Biochemist: The target is a polyketide cyclase from Devosia: MYPSRTVTVAIDRPLQRVYEFLAEPANLTRWTQISVRDWHKAAAHVWQAGGIRIRFTPPNRFGILDIAVEGTQFGTQFLPARLYTNGEGCELAITLFRLDDMSEELFVSECAWIEADLQVLKTYLESLNT

The starting nanobody, numbered sequentially along its chain, is: QVQLAETGGGLVQPGGARTLSCAASESILRIYSLGWYRQAPGKPRELVAEITSSDKTNYGDSLKGRFTISRDNAANTVNLQMNNLAPEDTALYYCNARQSGVFRYDNYWGQGTQVTVSS

This is the structural model for those sequences.
Amino acid sequence: MYPSRTVTVAIDRPLQRVYEFLAEPANLTRWTQISVRDWHKAAAHVWQAGGIRIRFTPPNRFGILDIAVEGTQFGTQFLPARLYTNGEGCELAITLFRLDDMSEELFVSECAWIEADLQVLKTYLESLNT
Amino acid sequence: QVQLAETGGGLVQPGGARTLSCAASESILRIYSLGWYRQAPGKPRELVAEITSSDKTNYGDSLKGRFTISRDNAANTVNLQMNNLAPEDTALYYCNARQSGVFRYDNYWGQGTQVTVSS
Repeated sequence: MYPSRTVTVAIDRPLQRVYEFLAEPANLTRWTQISVRDWHKAAAHVWQAGGIRIRFTPPNRFGILDIAVEGTQFGTQFLPARLYTNGEGCELAITLFRLDDMSEELFVSECAWIEADLQVLKTYLESLNT
Repeated sequence: QVQLAETGGGLVQPGGARTLSCAASESILRIYSLGWYRQAPGKPRELVAEITSSDKTNYGDSLKGRFTISRDNAANTVNLQMNNLAPEDTALYYCNARQSGVFRYDNYWGQGTQVTVSS
């Protein structure tokens, strides 16, 4: 069993609008550090840039956005991701696992980078007039 | 601003040895995978060796045993020891630092250092 940390962000927008944005893999470059120049679809629900491949959960009605990130220096990293209602808005939760070869310092850095990306996502989505 | 800086290239006789060094910041060494690639004239750039932040190593085909990659955290370098060099090893050798985390893909290259093995 791996140590874990869940990072969250609250987004003051309806769940369906946020889900539609997040469920579209092309949008990942809008709020993360993945390169826009090389991000492309490789297969159904599989996208890649450089040596990184991401397997996306197919669209669903349950707010499930789980991904598997392949090609990291630790192999495949599975990230559970859930979007759920919070009043008139929603909350996105992403869980990270500290794998056997991952130092505590690197794990803390990965969590902090995801937290920063989630703030970019929040700011972007809340800036839209839709 | 920390960049990748290669040193240790030059002219070597066949059968000789040489160590290349790549200087990087402490944070780069702790977080990034670092590696050595080479490119001979008219050929594509190819992997020589890489070392992860947890010291796992990978080598290009047929280079394991002759070439050894290592991390020196005290010196803030990643080193490539090359033994029994042959004219076929003549190339421009590049240091590479790559972060391939969950939502990050950073990729940095040095300027390269020339290794020439006389025929």

Structural biologist: All structures and binding effects here are computed estimates that only experiments could confirm.

Biochemist: What does S33A+S100A do to the nanobody?

Structural biologist: It gives a better predicted binder, which becomes the template. In CDR1, A33 rests against the target's Q73 where serine made a hydrogen bond. In CDR3, position 100 moves from the target's I52 to its W113. Both hydroxyls seem dispensable, though neither mutation can be credited alone.

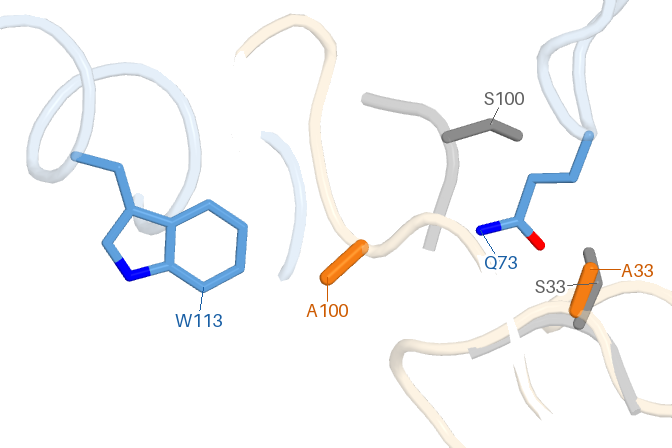
S100A and S33A near the target's Q73 and W113, with the old binder laid onto the new pose, old side chains gray, new ones orange and target residues blue. Here and below, any dashes link polar atoms that lie close in one sampled model; the discussion ignores those that don't recur across predictions.

Biochemist: And Y32V+A33R+R104Q?

Structural biologist: That variant ranks far lower, and the template stays. It cannot be placed reliably on the target. Arginine may crowd the target's Q73, and R104Q removes the charge that paired with its D117, but these explanations are guesses.

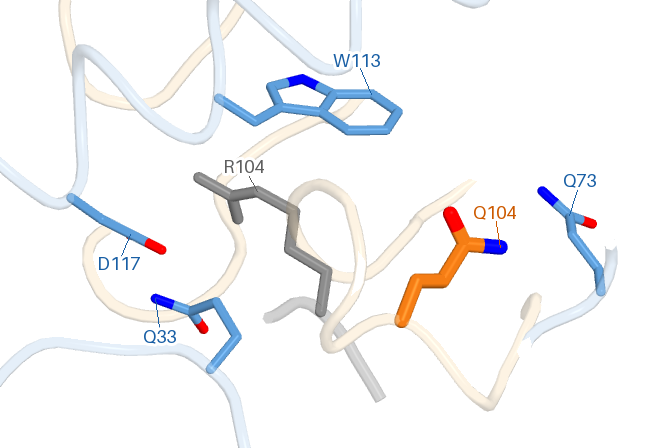
R104Q, with the target's Q33, Q73, W113 and D117.

Biochemist: How does A33S+S53N+Y105N compare?

Structural biologist: It ranks about level, so we keep the template. The binder's S33 regains its hydrogen bond to the target's Q73, while N53 in CDR2 leaves Q73 for the target's S103 and L106. N105 only grazes the target's A49 and G50, where tyrosine lay against those and I52. Gains and losses may cancel.

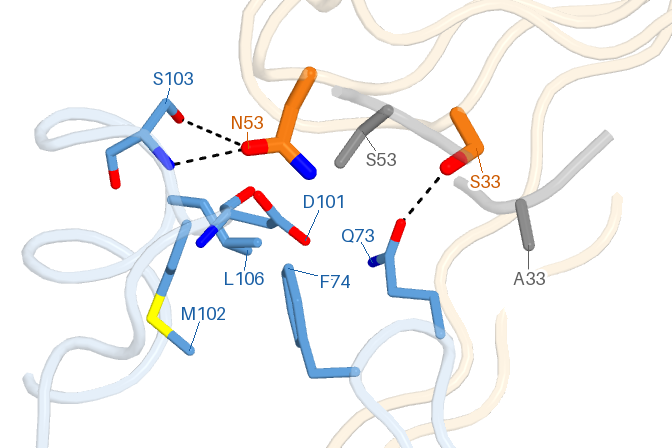
S53N and A33S, with the target's Q73, F74, D101, S103 and L106.

Biochemist: What about R30I+S53N+S54I?

Structural biologist: Predicted affinity increases greatly, making this the new template. The pose shifts. The binder's I30 lies against the target's S109, replacing a salt bridge to E105. Its N53 leaves Q73 to hydrogen-bond with the target's D101 and S103 backbones and S103 side chain, and touches L106. Its I54 trades a hydrogen bond to the D101 backbone for contact with D101 and S103. CDR2 plausibly fits this target loop better, but the mutations share the credit.

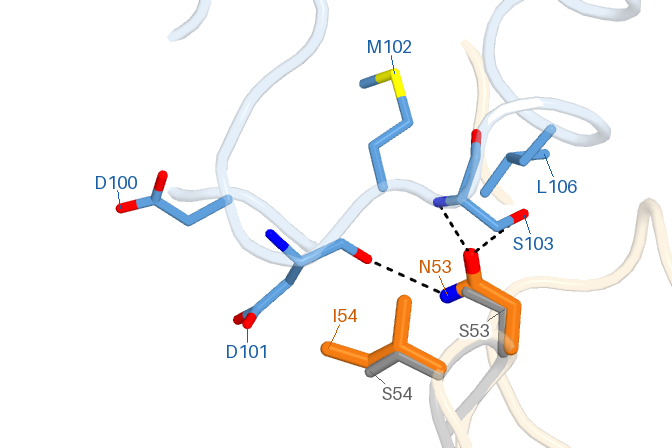
S53N and S54I by the target's D101, S103 and L106, with the old binder laid onto the new pose.

Biochemist: What happens with N53D?

Structural biologist: It is computed to be strongly unfavorable and is dropped. Aspartate keeps the contacts with the target's S103 and L106 but loses the hydrogen bond to the D101 backbone. The likely reason is that it lacks asparagine's donor group and brings negative charge to an already acidic loop.

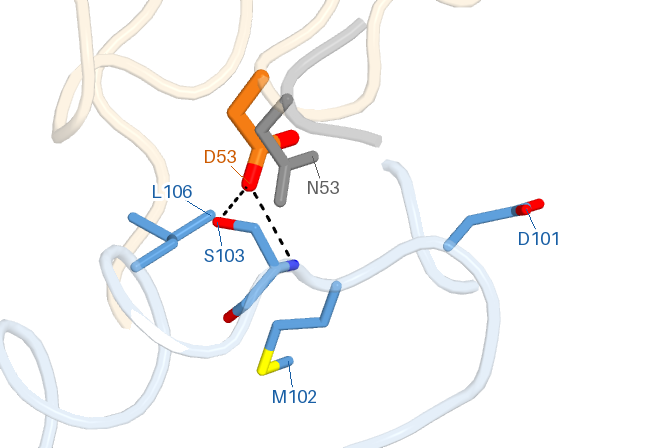
N53D, with the target's D101, M102, S103 and L106.

Biochemist: And I30Q+N53H+I54K?

Structural biologist: This is a much poorer predicted binder, so the template holds. No trustworthy pose emerges. Both isoleucines and the hydrogen-bonding asparagine go at once, and I cannot tell which loss matters most.

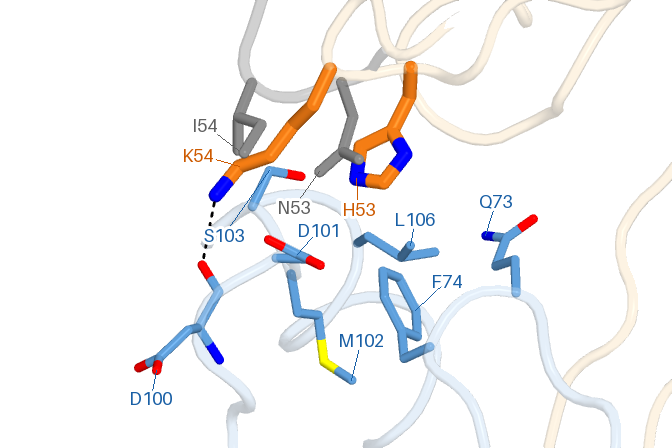
N53H and I54K, with the target's Q73, F74, D101, S103 and L106.

Biochemist: How does L29F+Y32F fare in CDR1?

Structural biologist: It underperforms by a wide margin in silico and is set aside. The binder's F29 only brushes the target's E105, which leucine sat against, while F32 retains tyrosine's contacts with the target's Q73 and F74. The bulk at 29 or the missing hydroxyl at 32 could be responsible.

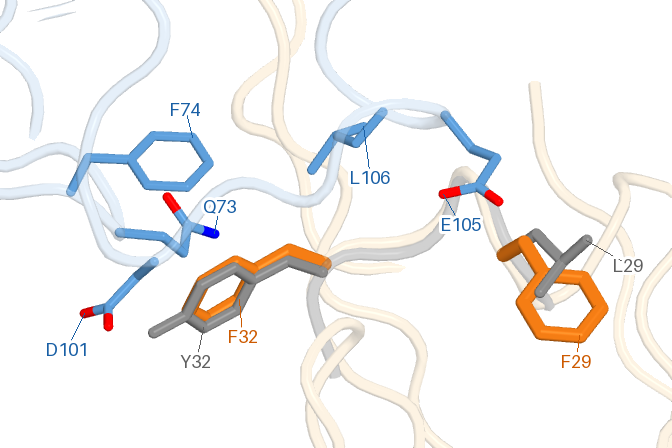
Y32F and L29F, with the target's Q73, F74, E105 and L106.

Biochemist: What about the binder's I54V?

Structural biologist: Predicted affinity is essentially unchanged, and the template keeps isoleucine. Valine touches the same target residues, D101 and S103, so the extra carbon appears to add little.

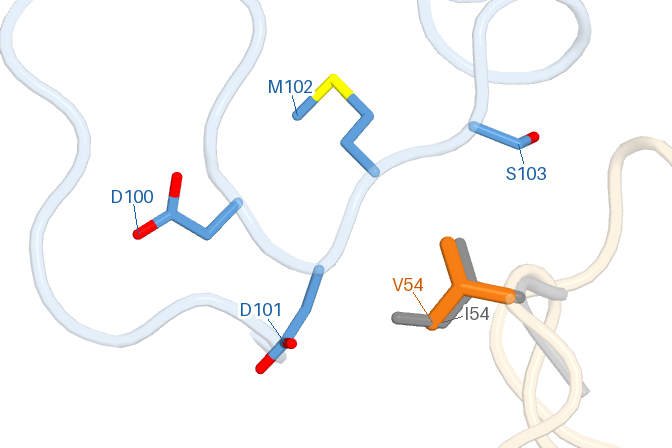
I54V, with the target's D100, D101, M102 and S103.

Biochemist: What does Q99H+F103L do in CDR3?

Structural biologist: The pair ranks far lower and is not kept. The binder's F103 reached a largely hydrophobic pocket formed by the target's L28, T32, I54, I67 and I114. Leucine keeps only T32, adding a backbone hydrogen bond to I34. The binder's H99 meets the target's W113 but loses the backbone hydrogen bond to Q73, so either mutation could contribute.

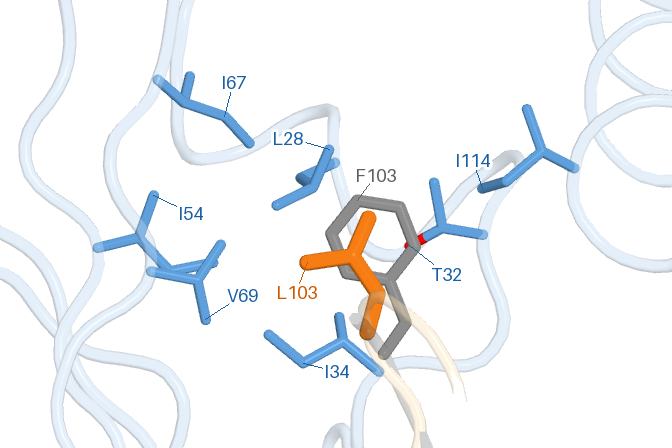
F103L, with the target's L28, T32, I34, I54, I67 and I114.

Biochemist: And Y32H+N53T+G101H?

Structural biologist: Predicted affinity decreases sharply, leaving the template in place. The binder's H32 still touches the target's Q73 and F74, and its H101 gains contact with W113, which glycine hardly reached. However, T53 keeps only the hydrogen bond to the target's S103 side chain. Losing asparagine's hold on the backbone may be part of the cost.

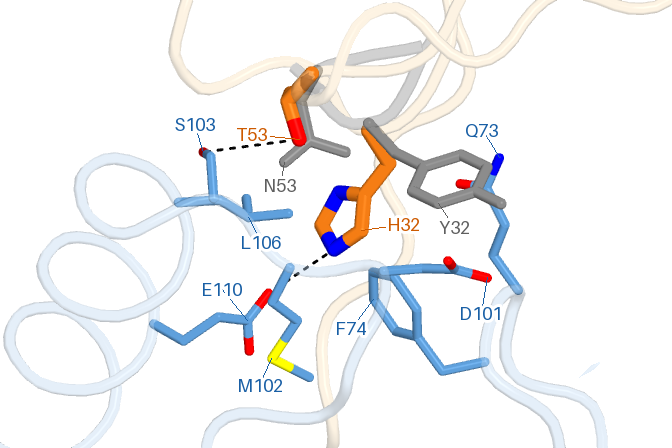
N53T and Y32H, with the target's Q73, F74, D101, S103 and L106.

Biochemist: What about F103V alone?

Structural biologist: It makes a far poorer predicted binder, so phenylalanine stays. Valine touches the target's W113 and I114 and makes a backbone hydrogen bond to E110, but loses L28, T32, I54 and I67. It is probably too short to fill the pocket.

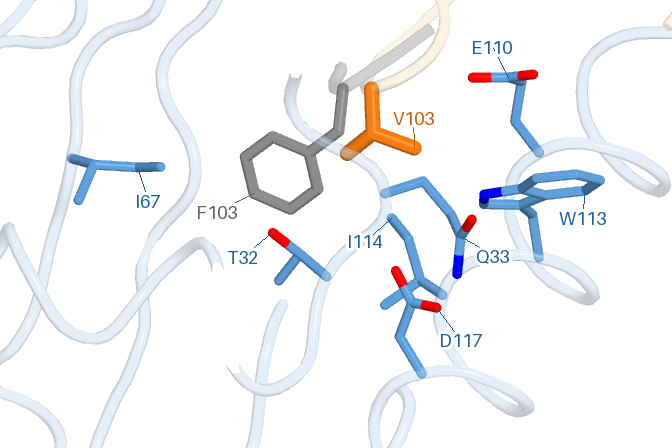
F103V, with the target's T32, I67, E110, W113 and I114.

Biochemist: And Y32H alone?

Structural biologist: That is computed to be highly unfavorable, and tyrosine remains. Histidine keeps the target's F74 but loses Q73, and the binder's Q99 also loses its backbone hydrogen bond to Q73. Tyrosine may help hold both binder loops against this spot.

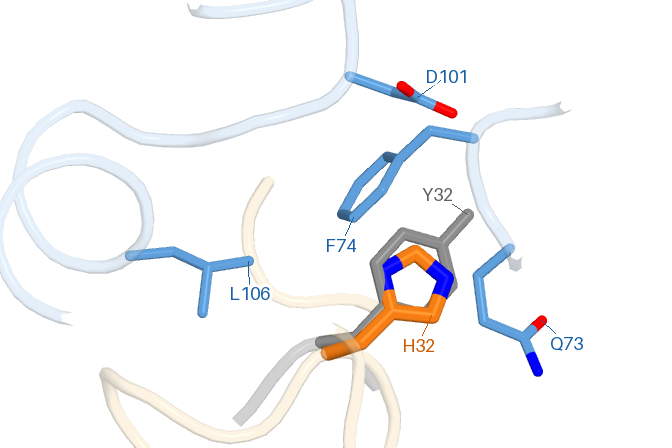
Y32H, with the target's Q73, F74, D101 and L106.

Biochemist: How does A100G compare?

Structural biologist: It outperforms the template in silico and replaces it. Alanine rested against the target's Q73 and F74, which glycine merely skims. The binder's V102 gains the target's Q77, while F103 loses the target's I54. These contacts do not clearly explain the gain, though glycine may let CDR3 settle more comfortably.

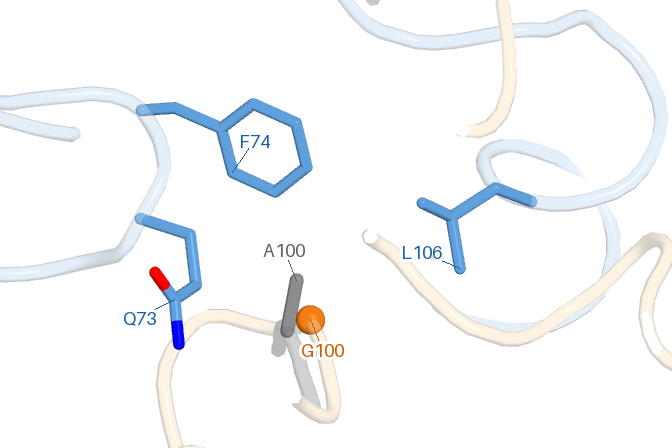
A100G, with the target's Q73, F74 and L106.

Biochemist: What does F103I do?

Structural biologist: It ranks far below the new template, which stays. Phenylalanine touches the target's L28, T32, I34, I67 and I114, whereas isoleucine reaches only T32. Hydrophobicity alone seems insufficient without the ring's size and shape.

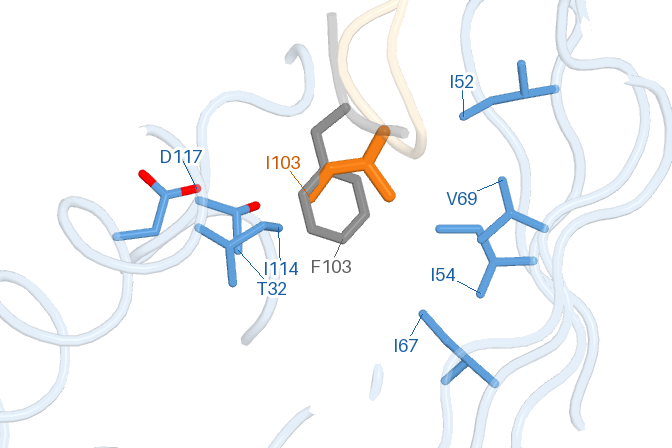
F103I, with the target's T32, I54, I67 and I114.

Biochemist: And V102M?

Structural biologist: Predicted affinity decreases steeply, so valine is retained. Methionine still meets the target's V69, Q77 and L79, but the backbone hydrogen bond to E110 passes to the binder's G101, and F103 loses the target's L28 and I34. The longer chain may push its neighbor partly out of the pocket.

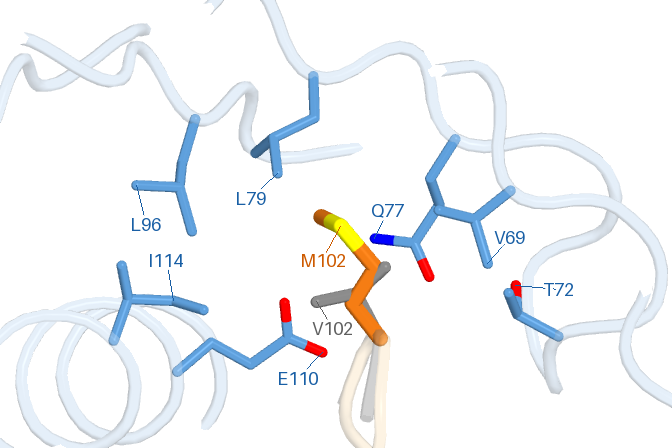
V102M, with the target's V69, Q77, L79 and E110.

Biochemist: What about L29M+I54H+V102K?

Structural biologist: This variant underperforms badly in silico and is discarded. Its placement is too uncertain to read contacts from. Lysine would put a charge where valine met the target's V69 and L79, a plausible penalty, but the other mutations may matter too.

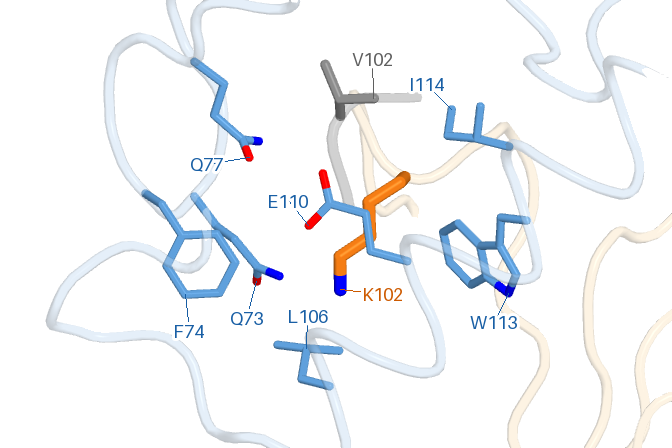
V102K, with the target's Q77, E110, W113 and I114.

Biochemist: How does I30N+F103Y fare?

Structural biologist: It is a much poorer predicted binder, and the template stands. The binder's N30 keeps contact with the target's S109. Its Y103 hydrogen-bonds to the target's D117 and touches T32, Q33, I34 and I114, but loses L28 and I67. The hydroxyl may draw the ring away from the pocket, although I30N is not tested separately.

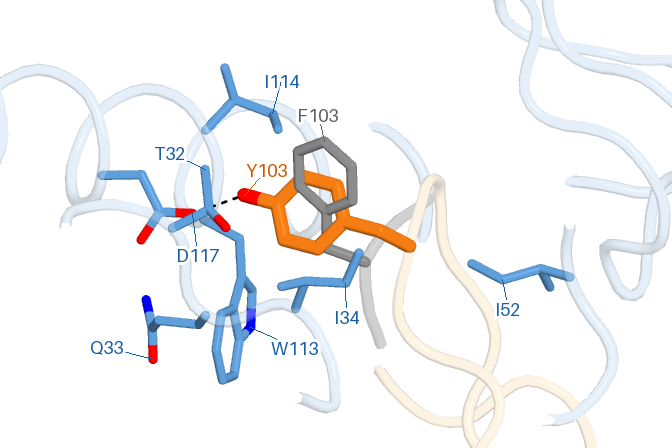
F103Y, with the target's T32, Q33, I34, I114 and D117.

Biochemist: And L29A?

Structural biologist: Its computed effect is roughly neutral, and the template keeps leucine. Alanine scarcely reaches the target's E105, suggesting that leucine's contact there contributes little.

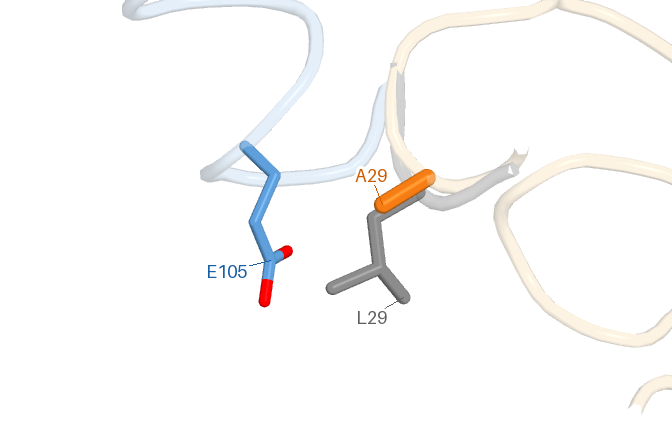
L29A, with the target's E105.

Biochemist: Which design is best overall?

Structural biologist: The one carrying R30I+S33A+S53N+S54I+S100G, which ranks far higher than the start and has a confidently predicted interface: QVQLAETGGGLVQPGGARTLSCAASESILIIYALGWYRQAPGKPRELVAEITNIDKTNYGDSLKGRFTISRDNAANTVNLQMNNLAPEDTALYYCNARQGGVFRYDNYWGQGTQVTVSS

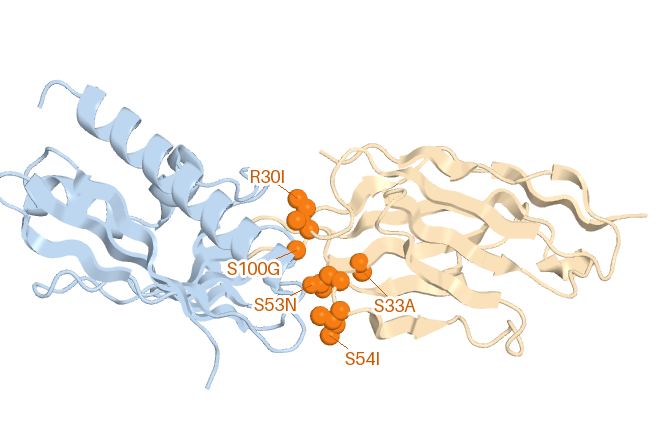
The final complex, with the target pale blue, the binder pale orange and side chains that differ from the start as orange spheres.

Biochemist: So what does this target want from a binder?

Structural biologist: In CDR3, the predictions favor phenylalanine at 103 in the pocket lined by the target's L28, T32, I34, I67 and I114, a compact valine at 102 against its V69, Q77 and L79, and glycine at 100. The binder's R98 and Q99 backbone hydrogen-bond to the target's Q73, while R104 lies against its Q33 and W113, and Y105 against its I52.

In CDR2, they favor asparagine at 53, hydrogen-bonded to the target's D101 and S103, with isoleucine or valine at 54. In CDR1, they favor tyrosine at 32 against the target's Q73 and F74. The binder's I30 and A33 are supported only in combination with other mutations, and 29 tolerates alanine.

The predictions most clearly disfavor valine or isoleucine at 103, methionine at 102, aspartate at 53 and histidine at 32.